The target was a DUF6455 domain-containing protein from Alphaproteobacteria, possibly a single domain of it. Its site was a largely helical surface mixing aromatic, aliphatic and charged side chains, and the binder was a nanobody.

Target sequence: MMTGTTHKLGDTRRHYWLAVGMADISGADLQRALEEGRITHGDWAGMVERCRGCNWADGCDCWMQTQSAGEATVPRACPNAEMFDAVIGSQSDA

Starting binder: EVKLVESGGGLVQPGGSLRLSCAASGSLSNYVFMGWYRQTPGKQRDLVADIYLFGDLYYGDSVKGRFTISRDNTKNTVYLQMNSLKPEDTAVYYCYGSDRKRNEYWGQGTQVTVSS

Folding the sequences together gives this model.
């Protein structure tokens, strides 16, 4: 239980959107990864929390709007880049 | 056409319970989040509860511990179990969903009235 510490975090709905959108654009099949136990719901909650702390959210949003394929590489500015890479790497080779 | 259809509203005494249902016209996986808002006359709609694509939940402070949002993916239905109802919970309850393209969808609303 956190004891009274509150960070100024981004809106949960927005960052849920950004994380789902990044998965879609990069080809990370989060639904399958959750179903197969390759990530946990706790891992996903952590991804959303990290996204809420991101200083690059507006840039992330704009960048995603310029992507048209599900095969873009996750930008290193994304705080969840390593997790998305891990999910993608645990899928069949594309 | 996307369609959200609410049911389960009604008149109930204080301390009573109701369960609202919201049937979606497609897979619940089409929505990044779904949930419930409520509106009393002359006031803005208030967020009551959300359920997100991967099962994360959020509740408004005034309903936390009394209301439970859930879903059944096989029936494409989201539920709001409302327990320990108070007169302050009297409102029109709207089902709401937002898809992966940020389009918003609203149900027609169902009236919940808590009165002795």
């Amino acid at each position: 239980m956190m004891t009274g510490t509150t960070h100024k975090l981004g809106d949960t709905r927005r960052h849920y959107w950004l994380a789902v959108g990044m998965a879609d654009i990069s080809g990370a099949d989060l639904q399958r990864a959750l179903e197969e136990g390759r990530i946990t719901h706790g891992d996903w909650a952590g991804m959303v929390e990290r996204c809420r702390g991101c200083n690059w959210a507006d840039g992330c949003d704009c960048w995603m709007q310029t992507q048209s394929a599900g095969e873009a590489t996750v930008p290193r500015a994304c705080p969840n880049a390593e997790m998305f890479d891990a999910v993608i790497g645990s899928q069949s080779d594309a | 056409e996307v369609k959200l259809v609410e049911s389960g509203g009604g008149l109930v005494q204080p301390g009573g319970s109701l369960r609202l249902s919201c049937a979606a016209s497609g897979s619940l996986s089409n929505y990044v989040f779904m949930g419930w808002y409520r509106q009393t006359p002359g006031k803005q709609r208030d967020l009551v509860a959300d359920i997100y694509l991967f099962g994360d939940l959020y509740y408004g402070d005034s309903v936390k511990g009394r209301f439970t949002i859930s879903r059944d993916n096989t029936k494409n239905t989201v539920y709001l179990q409302m327990n320990s109802l108070k007169p302050e919970d009297t409102a029109v309850y709207y089902c709401y969903g937002s898809d992966r393209k940020r389009n918003e969808y609203w149900g027609q609303g169902t009236q919940v009235t808590v009165s002795s």

Numbering ran sequentially along each chain, without an antibody scheme. All structures and binding changes were computed predictions, not measurements.

At the start, binder D50 formed a salt bridge with target R13, while binder V32, F33 and Y52 lay against target R13, Y16 and W17 between them. The starting design was the initial running best.

## Variant 1

S98I/R100W likely made the binder tighter and became the running best. In CDR3, position 100 traded a salt bridge with target D24 for packing against target L30, Q31 and L34, a mostly nonpolar patch suited to an indole ring. Binder I98 touched target W17, as the serine had. The pose shifted, and binder N30 gained a hydrogen bond to target Q31. Neither swap was tested alone.

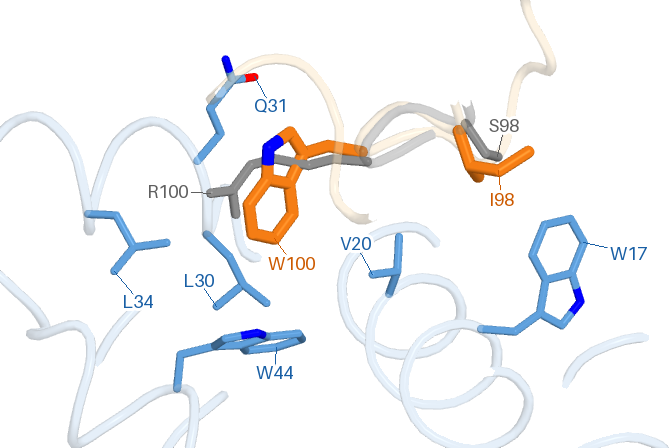
S98I/R100W near target W17, L30, Q31 and L34, with old side chains gray, new ones orange and target residues blue. Throughout, dashed lines are the polar contacts of just the one model drawn; the text counts only contacts that most of the models share.

## Variant 2

With D50S/Y96I, the binder was predicted to grip far worse, and no reliable pose emerged. Binder D50 (CDR2) had paired with target R13, and Y96 (CDR3) had hydrogen-bonded to and rested against it. Losing both an opposite charge and an aromatic partner probably left that arginine poorly accommodated.

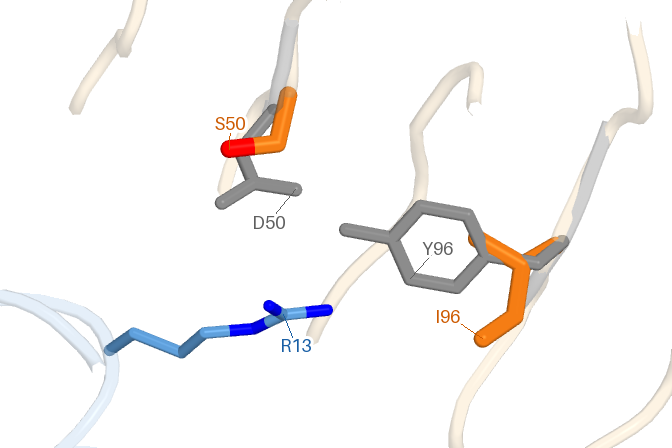
D50S/Y96I near target R13, overlaid on the earlier pose.

## Variant 3

With F54L/W100R in place, the binder underperformed the running best in the prediction. Binder R100 regained its salt bridge with target D24. In a shifted pose, L54 (CDR2) kept the phenylalanine's contact with target W44, made a backbone hydrogen bond to target Y16 and took over target L30, Q31 and L34. That rearrangement apparently did not make up for the tryptophan.

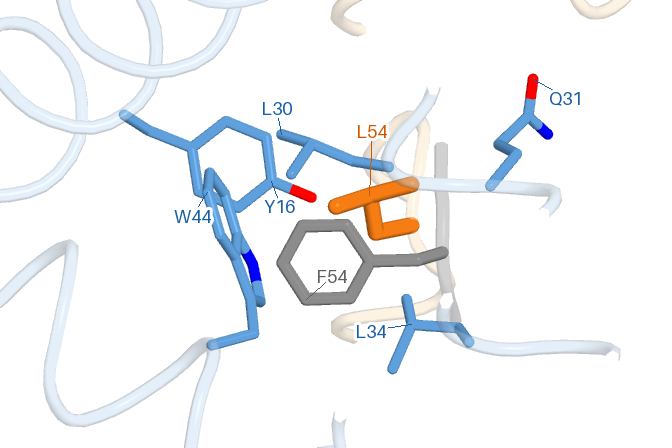
F54L near target Y16, L30, Q31, L34 and W44.

## Variant 4

L53M/Y58F/W100F likely made the binder much looser, leaving its placement uncertain. In CDR2, L53 had only grazed the target and Y58 had no stable contact. Suspicion therefore fell on position 100, where a smaller ring might cover target L30, Q31 and L34 less well.

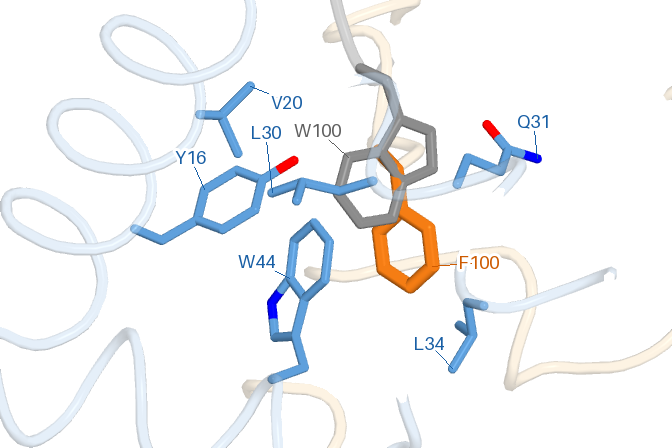
W100F near target Y16, V20, L30, Q31, L34 and W44.

## Variant 5

With Y52H/D99Y, the modelled grip was far worse, and no dependable pose was found. Binder Y52 (CDR2) had lain against target T12, R13 and Y16 and hydrogen-bonded to the R13 backbone, which a shorter histidine might not reach. Binder D99 (CDR3) had only brushed target V20, although added bulk there could also have interfered.

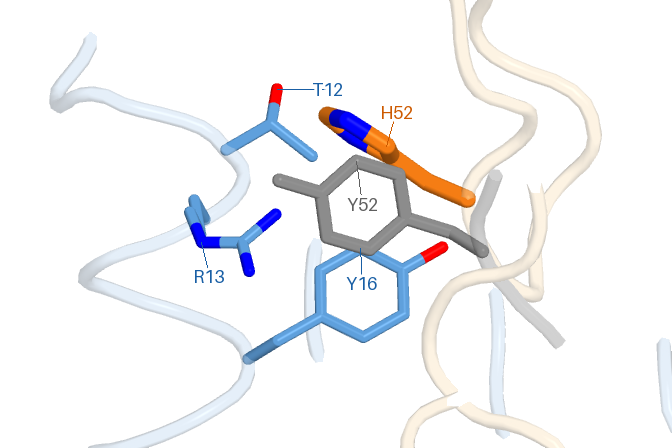
Y52H near target T12, R13 and Y16.

## Variant 6

With N30H/F33S in CDR1, the binder was predicted to underperform the running best. Binder H30 lost the asparagine's hydrogen bond to target Q31. Binder S33 gave up the ring's packing on target R13 and Y16 and hardly reached target W17. New hydrogen bonds from binder Y52 seemingly did not compensate.

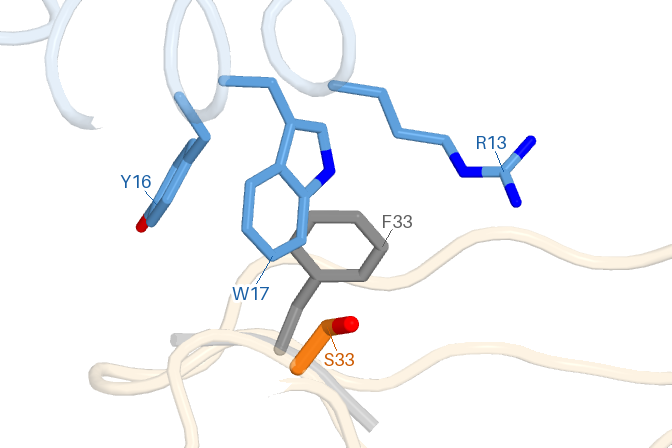
F33S near target R13, Y16 and W17.

## Variant 7

S29Y/R102F likely loosened binding greatly, and the model could not settle on a pose. Binder R102 (CDR3) had run along target W17, V20 and G21 and hydrogen-bonded to the W17 backbone, a bond that a phenyl ring cannot make. Binder S29 (CDR1) had sat at the edge of target Q31 and E35, where tyrosine may have been too large.

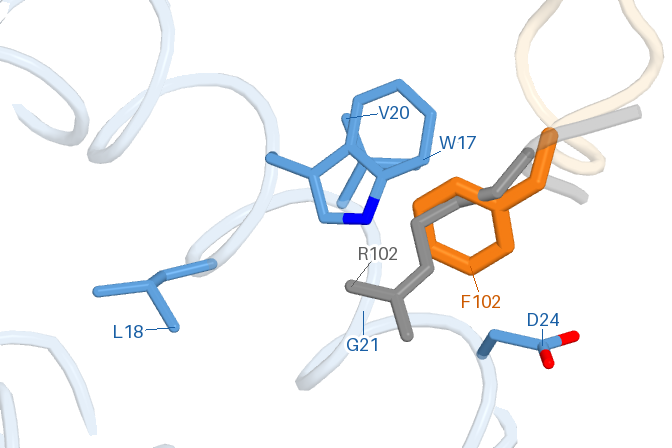
R102F near target W17, L18, V20, G21 and D24.

## Variant 8

With F54L/K101Y, the binder was predicted to grip better and became the running best. Where F54 had packed only on target W44, L54 also reached target Y16, H41 and A45 and made a backbone hydrogen bond to Y16. In CDR3, a lysine that skimmed target D24 became a tyrosine that lay against and hydrogen-bonded to target D29. Binder W100 also gained target W44. F54L had appeared in variant 3 too, so its value may have depended on keeping W100, or the gain may have come from Y101.

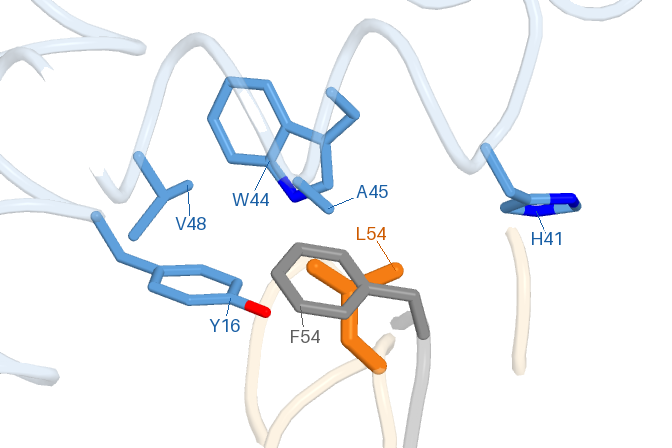
F54L near target Y16, H41, W44, A45 and V48.

## Variant 9

With S29D/V32L/Y58H in place, the binder outperformed the running best in the prediction and replaced it. Binder D29, unlike the peripheral serine, hydrogen-bonded to target H41 and touched target L34. In CDR1, L32 exchanged the valine's contact with target V20 for target W17 and W44 while keeping Y16, plausibly because a longer aliphatic chain fitted among these rings. Position 58 still made no lasting contact. The pose shifted, costing binder Y37 and Y96 their hydrogen bonds to target R13.

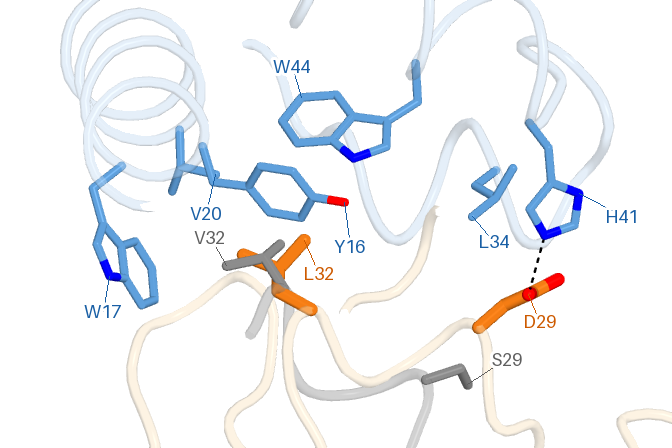
S29D/V32L near target Y16, W17, V20, L34, H41 and W44.

## Variant 10

D50N/L54I likely made the binder much looser than the running best. Neutral binder N50 lost the salt bridge with target R13. Binder I54 kept only target A45, losing target Y16, W44 and V48, perhaps because branching near the backbone suited this space poorly.

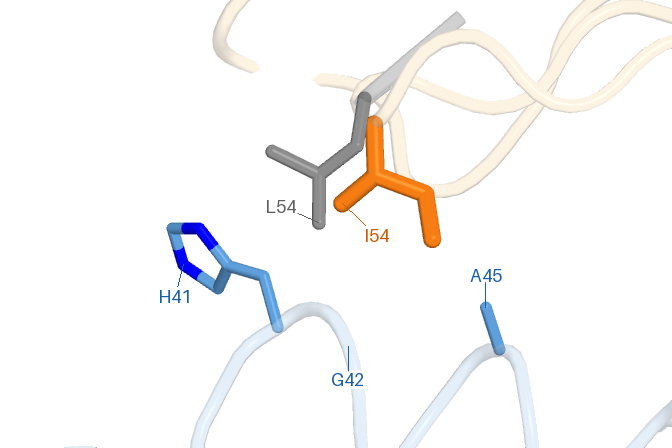
L54I near target H41, G42 and A45.

## Variant 11

With F33L/Y52R/L54Y, the predicted grip was far worse, with no trustworthy pose. The swaps removed two binder rings that had packed on target R13 and Y16 and put a positive charge near R13. They also enlarged the residue facing target W44, A45 and V48. Any of these could have been responsible.

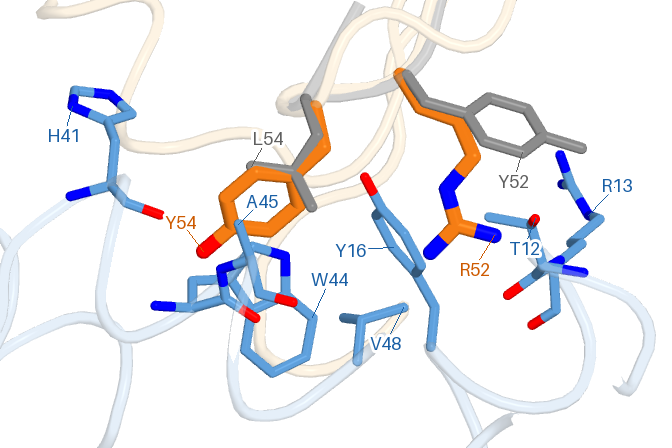
Y52R/L54Y near target T12, R13, Y16 and W44, overlaid on the earlier pose.

## Variant 12

With L54R/Y101F in place, the binder fell short of the running best in the model. Binder R54 gained a salt bridge with target E49 and a hydrogen bond to the target A45 backbone, but lost target W44 and approached the like charge of target R52. Lacking a hydroxyl, binder F101 lost the hydrogen bond to target D29 and only grazed target Q31.

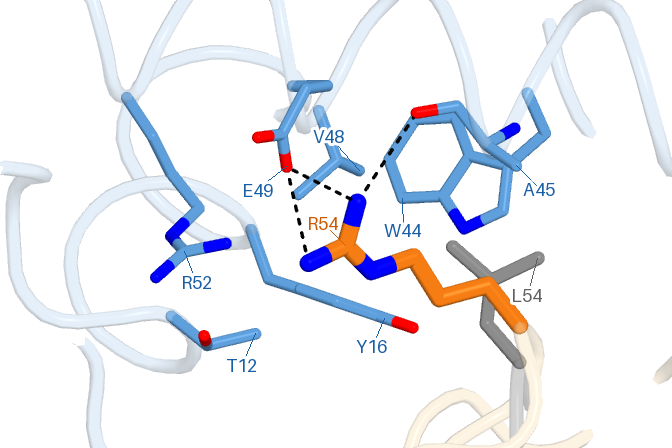
L54R near target Y16, W44, A45, V48, E49 and R52.

## Variant 13

Y52R/L53K/D99E likely weakened binding sharply and gave no reliable pose. Arginine again replaced the binder tyrosine beside target R13, while lysine replaced a leucine resting on target H41. Charge repulsion and lost packing were plausible causes, and binder D99 had made only marginal contacts.

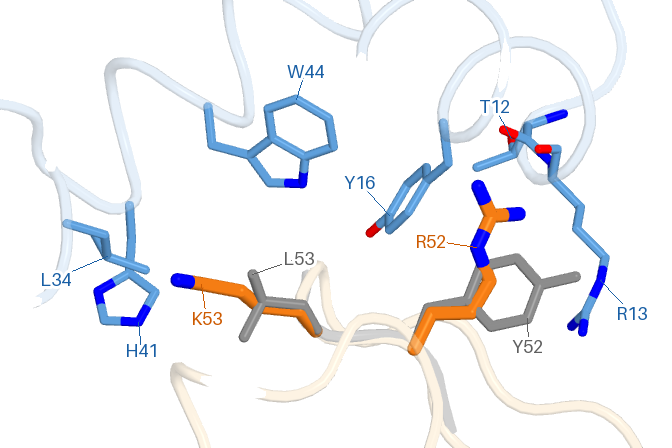
Y52R/L53K near target R13, Y16 and H41, overlaid on the earlier pose.

## Variant 14

With F33L/D99S, the binder was expected to grip far worse. Binder F33 had spanned target R13, Y16 and W17, whereas L33 scarcely reached W17. Position 99 stayed peripheral, which suggested that losing the flat ring mattered most.

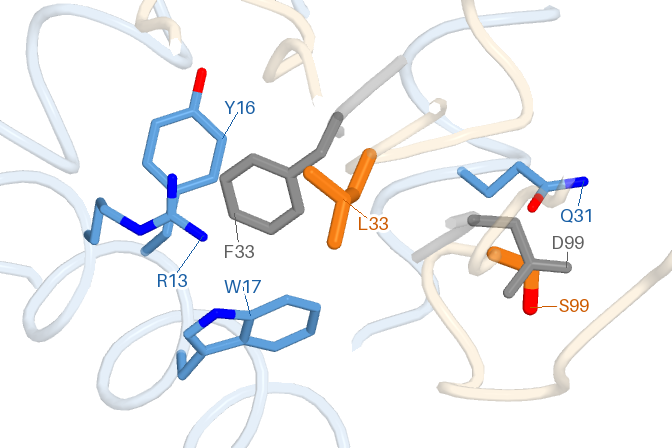
F33L/D99S near target R13, Y16, W17 and Q31.

## Variant 15

With N30P/Y52W/W100Y in place, the binder was predicted to fall far below the running best, and its pose was unresolved. Proline could not supply the side-chain hydrogen bond from binder N30 to target Q31. Both aromatic swaps changed ring size at well-packed positions, so aromatic character alone may not have sufficed.

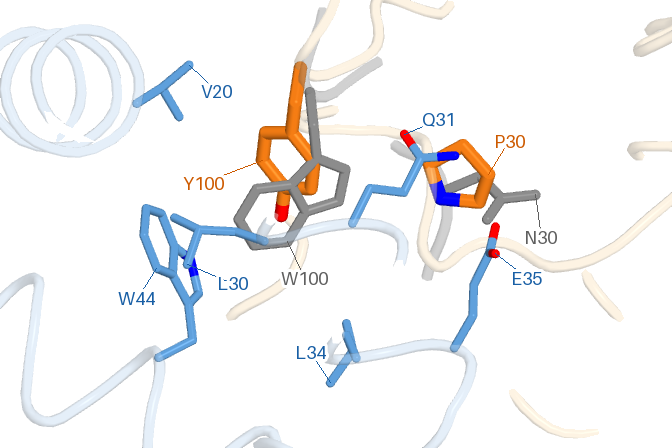
N30P/W100Y near target L30, Q31, L34 and W44, overlaid on the earlier pose.

## Variant 16

D29S/Y52D likely made the binder far looser. Binder S29 lost the aspartate's contacts with target H41 and L34, and neighboring N30 let go of target Q31. Binder D52 hydrogen-bonded to and touched target Y16 but no longer covered target T12 and R13, so a polar bond seemed a poor substitute for the ring.

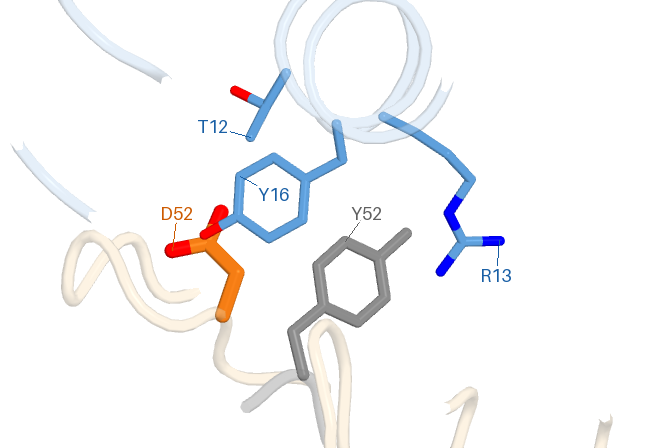
Y52D near target T12, R13 and Y16.

## Final design

Variant 9 was the overall best, carrying S29D/V32L/F54L/Y58H/S98I/R100W/K101Y. It was predicted to bind far better than the start, with a confidently modelled interface.

Final binder: EVKLVESGGGLVQPGGSLRLSCAASGSLDNYLFMGWYRQTPGKQRDLVADIYLLGDLHYGDSVKGRFTISRDNTKNTVYLQMNSLKPEDTAVYYCYGIDWYRNEYWGQGTQVTVSS

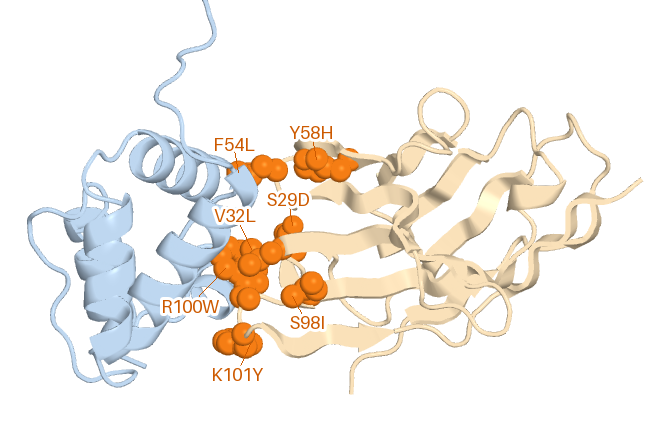
The final complex, with the target pale blue, the binder pale orange and side chains differing from the start as orange spheres.

## What the target wanted

Because swaps always came in groups, preferences at single positions remained inferences. Around target R13, Y16 and W17, the predictions favored binder F33 and Y52 as rings, with acidic D50 facing the arginine and I98 and R102 against W17. On the nonpolar surface around target W44, they favored leucine at binder 32 and 54 and tryptophan at 100. At the rim, they favored hydrogen bonds from binder D29 to target H41, binder N30 to target Q31 and binder Y101 to target D29.

The predictions argued against neutralizing binder D50, replacing Y52 or shrinking F33 or W100. They also disfavored variants that placed positive charge near target R13 or R52, or traded nonpolar packing for a salt bridge.